Mutational analysis of an antibody Fv designed against a DUF3077 protein

The target is a DUF3077 domain-containing protein from Escherichia marmotae, possibly a single domain of it.

Target sequence: MCNKNTPDAAAEAIKTLMHALIDINYTAGLAKNKKDAVFTSSVLESIQIIAEHALNKSQNILIADVQEVHHA

Starting Fv, numbered sequentially along each chain: VH: EVQLVESGGGLVQPGGSLRLSCAASGFTSSARSFHWVRQAPGKGLEWVASINTNSGTTSYADSVKGRFTISADTSKNTAYLQMNSLRAEDTAVYYCARDDGDYDSPGPPFFALDYWGQGTLVTVSS VL: DIQMTQSPSSLSASVGDRVTITCRASQSVGIFFAWYQQKPGKAPKLLIYSFSNLASGVPSRFSGSRSGTDFTLTISSLQPEDFATYYCQQYEIFLGQLTFGQGTKVEIK

Modelled complex:
Amino acid sequence: MCNKNTPDAAAEAIKTLMHALIDINYTAGLAKNKKDAVFTSSVLESIQIIAEHALNKSQNILIADVQEVHHA
Amino acid sequence: EVQLVESGGGLVQPGGSLRLSCAASGFTSSARSFHWVRQAPGKGLEWVASINTNSGTTSYADSVKGRFTISADTSKNTAYLQMNSLRAEDTAVYYCARDDGDYDSPGPPFFALDYWGQGTLVTVSS
Amino acid sequence: DIQMTQSPSSLSASVGDRVTITCRASQSVGIFFAWYQQKPGKAPKLLIYSFSNLASGVPSRFSGSRSGTDFTLTISSLQPEDFATYYCQQYEIFLGQLTFGQGTKVEIK
């Protein structure tokens, strides 16, 4: 019986996305009250990198889980 | 008041093992990450390993993968480095480092090594 | 496979000189970039984070900048206490890896 935990894949995907949101919020905060265009554009670039990485990682976790369930 | 103190260094033969500890004290926030960085005598800094204390995610330099293991005990504010199959080229001062951990204030992010210990010497020699 | 090319490897300068140290990242790293100072016999010290933000207690003569994949540390007026070795560092999020540059030793004439 696996009701002790939700499927590990779903929990792991949520954890991945939550850590990314923490990093994005912090990274955006570094630009608060900054007026330098190079710094601000670099912050936006970094937020995009964090988001893309987290989406790819969480999607791969969930895709692997769907394939496992499909074969069971 | 804040301190990182490394311990566990020493002299070991090739093929041997050592376990390093990094005890953090005096901090008001838990570390987001712990890092090990080494410096061979007369050489530059070489990153060794990192651990994210929230996710448990670890990463390693290629030169130590499969031989070294980083871990953390967040309840003790302590990080560890288990070093197995030691080689002469592992001879170095090993530094522990961590981030500020204060997400409520502007400051260095997790990848910036804001606090460093004094280092512990590991010598791998026959 | 990310590499850091730090230059120069060493330099000699006089007190009051403007000093520039450059690191080139092999890929775009956004703000995932920092500078460190290390004096002989001491642990490294964080100098600049997110390529341009001064760490706490760092004098304003230090500054950092970025142009594409090129990162620059500038000391506007070198002081005797700035005799040290400087390292750049980047972070690659996909592999979770940090990479240090090879270092620049600054010697005072």

All structures and binding outcomes described here are computed predictions, and none comes from an experiment.

The first variant combines light V29T and F32I in CDR-L1, where Val29 grazes target Ser46 and Phe32 packs against target Ile50. Swapped into the starting design, the pair is predicted to impair binding severely. No reliable pose emerges. Losing the aromatic ring or making position 29 polar may unsettle the loop, but the effects cannot be separated.

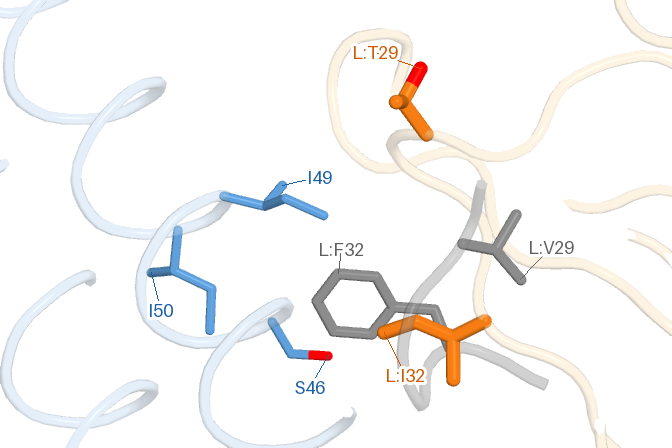
Light F32I and V29T overlaid on the earlier pose near target Ser46, Ile49 and Ile50, with old side chains gray, new ones orange and target residues blue. These views use one predicted model apiece and draw its polar contacts as dashes; some don't hold up in repeat predictions, and the text doesn't count them.

The next variant carries heavy D102S and P109F with light G30I. Heavy Asp102 has no stable contact, heavy Pro109 rests on target Tyr26, and light Gly30 skims target Ser42, Glu45 and Ser46. Upon these mutations, the modelled complex forms far less readily, and no pose can be trusted. A branched side chain in place of a glycine so near the target helix is one plausible cause.

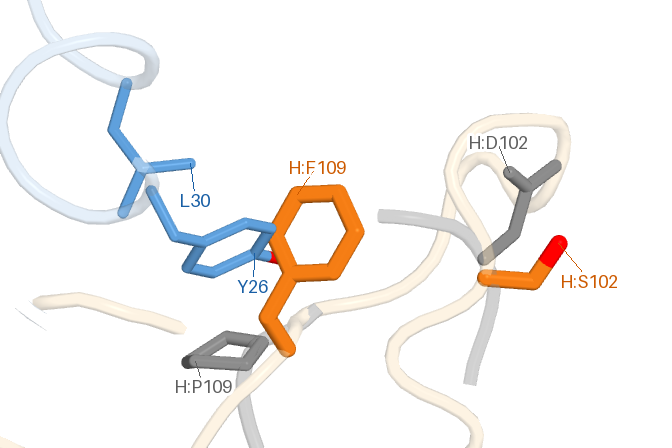
Heavy P109F and D102S overlaid on the earlier pose, with target Tyr26 and Leu30.

Heavy S55P alters a CDR-H2 serine at the fringe of target Lys15 and His19, while light F51L replaces a CDR-L2 ring lying on target Val38, Phe39 and Ser42. This variant is expected to associate about as readily as the running best, which is retained. The pose shifts, heavy Pro55 makes no lasting contact, and light Leu51 keeps only target Phe39. New packing by heavy Pro108 and light Ile31 may offset the losses.

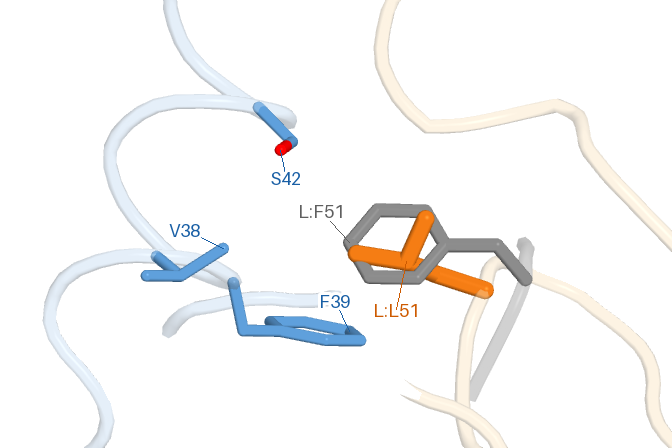
Light F51L beside target Val38, Phe39 and Ser42.

Heavy Y103F and G107L are paired with light G30N. In CDR-H3, Tyr103 packs on target Ile22 and the Gly107 backbone hydrogen-bonds to target Tyr26, while light Gly30 lies close to the target helix. Introduced into the running best, the set greatly weakens predicted binding and leaves no credible pose. Both glycines acquire sizeable side chains, so crowding or backbone strain is possible.

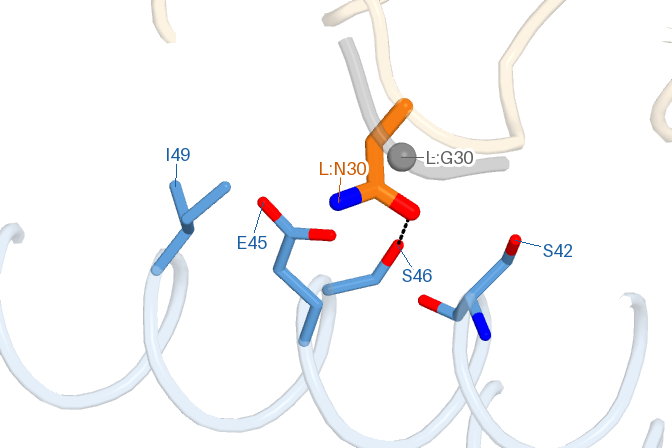
Light G30N with target Ser42, Glu45, Ser46 and Ile49.

Heavy N54L and S55A change two residues that brush target Lys15 and His19, and light F51T replaces the ring on target Val38, Phe39 and Ser42. With these mutations, the complex is computed to form much less readily, without a dependable pose. Threonine may be too small and polar for a patch that accepted leucine, although the heavy mutations could also be responsible.

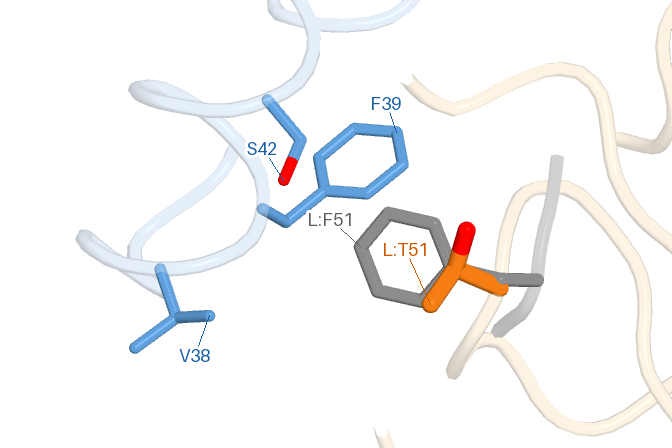
Light F51T facing target Val38, Phe39 and Ser42.

Heavy S105I replaces a serine that grazes target Tyr26, and light I93V shortens a CDR-L3 residue packed on target Ile50 and His53. The variant is predicted to associate more readily and becomes the running best. Light Val93 now meets target Ile49 and His53, and light Phe94 gains target Glu52. Heavy Ile105 has no steady contact, and heavy Pro108 takes over packing on target Tyr26 from Pro109 as the Gly107 hydrogen bond disappears. The loops may simply seat better, though neither mutation can be credited alone.

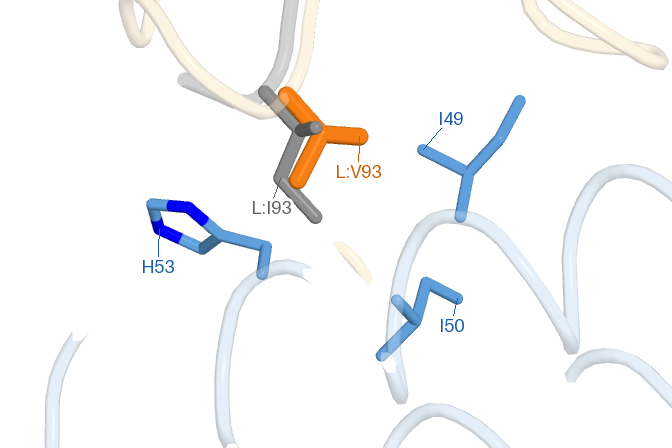
Light I93V among target Ile49, Ile50 and His53.

Light V29L and S52Y enlarge two marginal residues, Val29 near target Glu45, Ser46 and Ile49, and Ser52 near target Phe39. Placed in the running best, they sharply reduce predicted binding. The pose moves, light Tyr52 finds no stable partner, and light Phe94 loses target Ile49 and Glu52. Light Leu29 only brushes target Ser46. Since both variants at position 29 fare badly, the valine may help to shape CDR-L1.

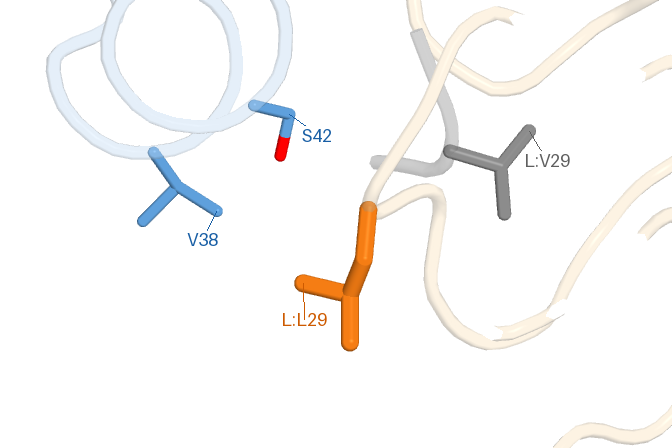
Light V29L, with the earlier binder overlaid on the new pose and target Val38 and Ser42 drawn.

Heavy P108L replaces a proline packed on target Asp23 and Tyr26, and light S28F removes a hydrogen bond to target Glu45. Upon this pair of mutations, the modelled complex forms far less readily. Heavy Leu108 scarcely reaches the proline's former partners, while light Phe28 packs on target Glu45 and Ile49. That added packing apparently fails to compensate for the lost proline contacts and hydrogen bond.

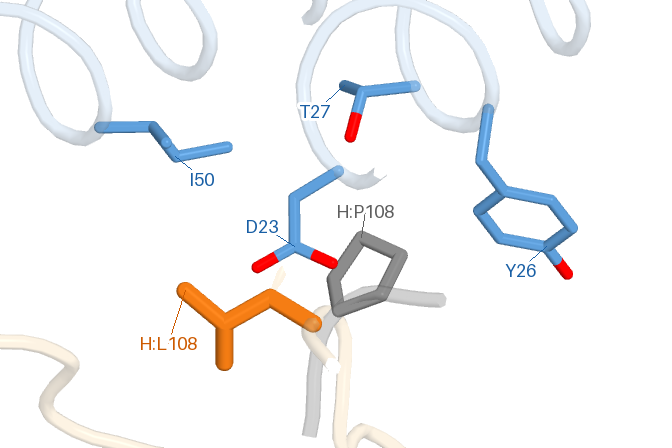
Heavy P108L with target Asp23, Tyr26, Thr27 and Ile50.

Heavy P106S and F111Y both lie in CDR-H3, where Pro106 packs on target Ile22 and Phe111 lightly touches target Tyr26, Thr27 and Leu30. The variant is expected to associate less readily than the running best. Neither new residue holds a contact, and heavy Pro108 loses its packing on target Tyr26, although heavy Gly107 regains its hydrogen bond and Ile105 reaches target Gly29. Removing a proline may loosen the loop.

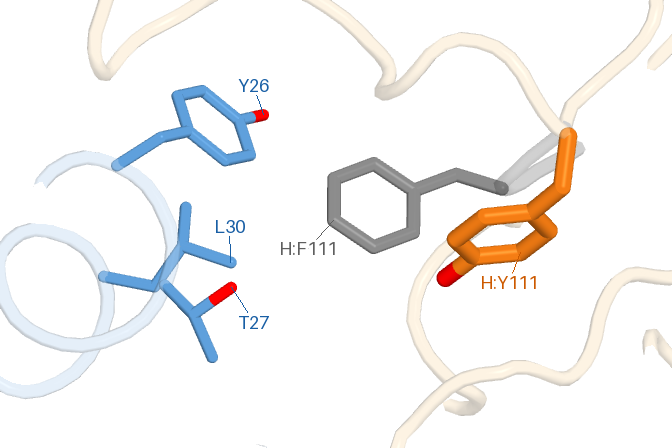
Heavy F111Y near target Tyr26, Thr27 and Leu30.

Light G30Q and F51M alter the glycine skimming target Ser42, Glu45, Ser46 and Ile49 and the ring covering target Val38, Phe39 and Ser42. Swapped into the running best, they are predicted to impair binding severely, and no convincing pose remains. Methionine is hydrophobic like the tolerated leucine, which casts more suspicion on the glutamine without isolating it.

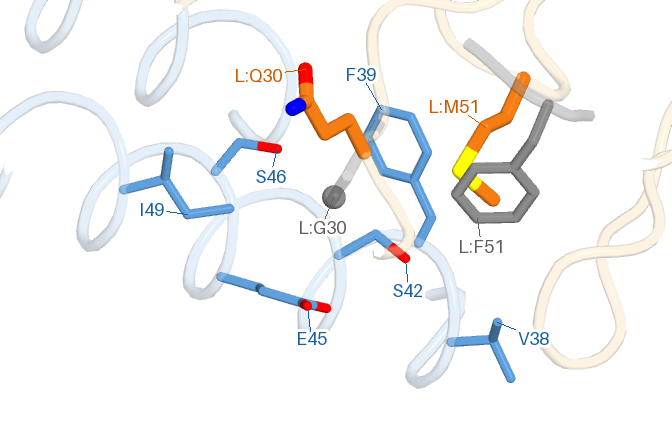
Light F51M and G30Q with target Val38, Phe39, Ser42, Glu45, Ser46 and Ile49.

Heavy P109K changes a proline that now only grazes target Asp23, and light S28N replaces the serine bonded to target Glu45. After these mutations, the complex is computed to form about as readily, and the running best stands. Heavy Lys109 has no steady partner, and light Asn28 merely brushes target Glu45 and Ile49. A new salt bridge from heavy Arg32 to target Asp23, with heavy Pro106 packing on target Tyr26, may balance the missing hydrogen bond.

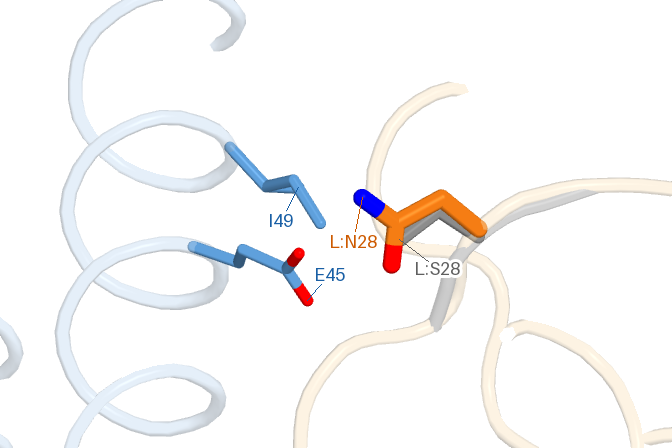
Light S28N beside target Glu45 and Ile49.

Light S28D and G30L again replace the hydrogen-bonding serine and the nearby glycine, both facing target Glu45. This variant is predicted to associate less readily than the running best. Light Asp28 makes no stable contact, plausibly because the glutamate repels it. Light Leu30 packs on target Glu45, Ser46 and Ile49, so a side chain can fit here in the model, though the pair brings no net benefit.

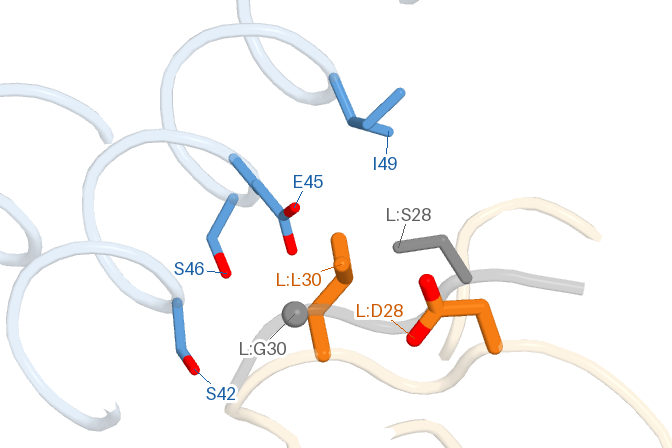
Light G30L and S28D with target Ser42, Glu45, Ser46 and Ile49.

Light G30Q returns with F51Y, which adds a hydroxyl to the ring on target Val38, Phe39 and Ser42. Introduced into the running best, the pair greatly weakens predicted binding and yields no reliable pose. The shared glutamine is the simplest explanation for this result and the earlier one with methionine, although the hydroxyl may also suit the largely nonpolar patch poorly.

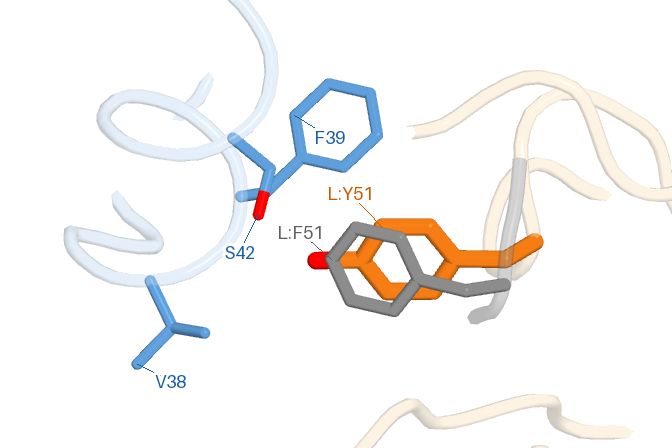
Light F51Y facing target Val38, Phe39 and Ser42.

Heavy G107P and F111S change two residues with only glancing contacts, Gly107 to target Ile22, Asp23 and Tyr26, and Phe111 to target Tyr26, Thr27 and Leu30. Upon these mutations, the modelled complex forms about as readily, and the running best is kept. Neither new residue engages the target steadily. Light Ile31 and Phe32 gain contacts while Phe32 loses target Ile50 and light Val93 loses target Ile49 and His53, an apparently even exchange.

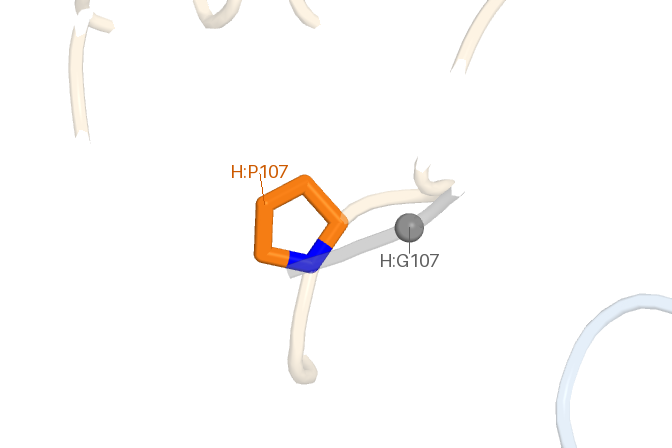
Heavy G107P, with the earlier binder overlaid on the new pose and no target residue close enough to draw.

Heavy G107A is combined with light S50I and F94P. Heavy Gly107 skims target Ile22, Asp23 and Tyr26, light Ser50 grazes target Phe39, and light Phe94 packs on target Ile49, Glu52 and His53. The variant is expected to associate more readily and becomes the running best. In a shifted pose, light Ile50 packs on target Leu30 and Phe39, and light Pro94 retains target Ile49 and His53. Heavy Ala107 only brushes target Tyr26, but heavy Pro106 and Pro109 now pack there, and heavy Phe110 takes over target Ile50 from light Phe32. Fuller coverage of hydrophobic surface is a likely reason, though no single mutation is isolated.

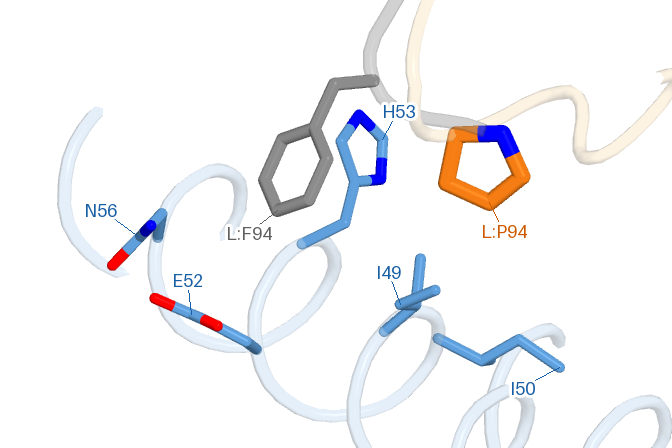
Light F94P with target Ile49, Ile50, Glu52, His53 and Asn56.

This variant is the best design overall, carrying heavy S105I and G107A and light S50I, I93V and F94P. Its predicted binding far exceeds that of the starting design, and its interface is modelled with moderate confidence.

Final sequence: VH: EVQLVESGGGLVQPGGSLRLSCAASGFTSSARSFHWVRQAPGKGLEWVASINTNSGTTSYADSVKGRFTISADTSKNTAYLQMNSLRAEDTAVYYCARDDGDYDIPAPPFFALDYWGQGTLVTVSS VL: DIQMTQSPSSLSASVGDRVTITCRASQSVGIFFAWYQQKPGKAPKLLIYIFSNLASGVPSRFSGSRSGTDFTLTISSLQPEDFATYYCQQYEVPLGQLTFGQGTKVEIK

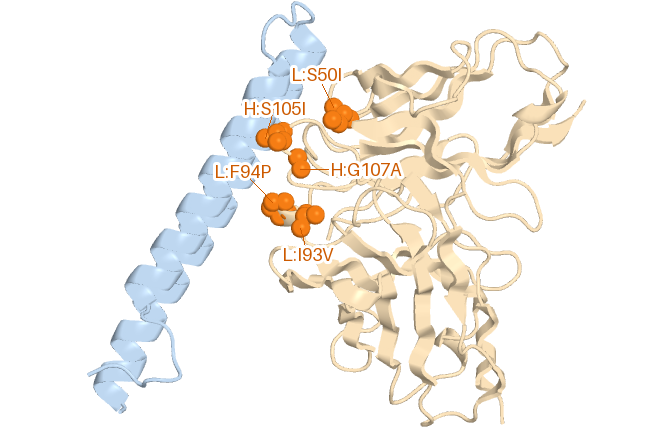
The whole final complex, with the target pale blue, the binder pale orange and side chains that differ from the start as orange spheres.

Against this helical surface, the predictions favor broad hydrophobic packing with a few polar anchors. Heavy Pro106, Pro108 and Pro109 gather around target Tyr26, and heavy Phe110 covers target Ile50. Nonpolar side chains at light 31, 50 and 51 cover target Leu30, Val38, Phe39 and Val43, while light Phe32 rests on target Thr27 and Ser46. Light Pro94 and Leu95 meet target Ile49, with the proline also reaching His53. Target Ser42, Glu45 and Ser46 take polar partners: light Arg66 hydrogen-bonds to the first and forms a salt bridge with the second, light Ser28 also bonds to Glu45, and light Glu92 and the Ile31 backbone bond to Ser46.

Because every variant carries several mutations, the cautions are inferences. The predictions favor keeping light Val29, Gly30 and Phe32 and heavy Pro106 and Pro108, whereas heavy 107, 109 and 111 accept some substitutions. They argue against an acidic or bulky residue at light 28, a polar one at light 51, and above all against replacing light Gly30, since every variant that does so is predicted to bind less well.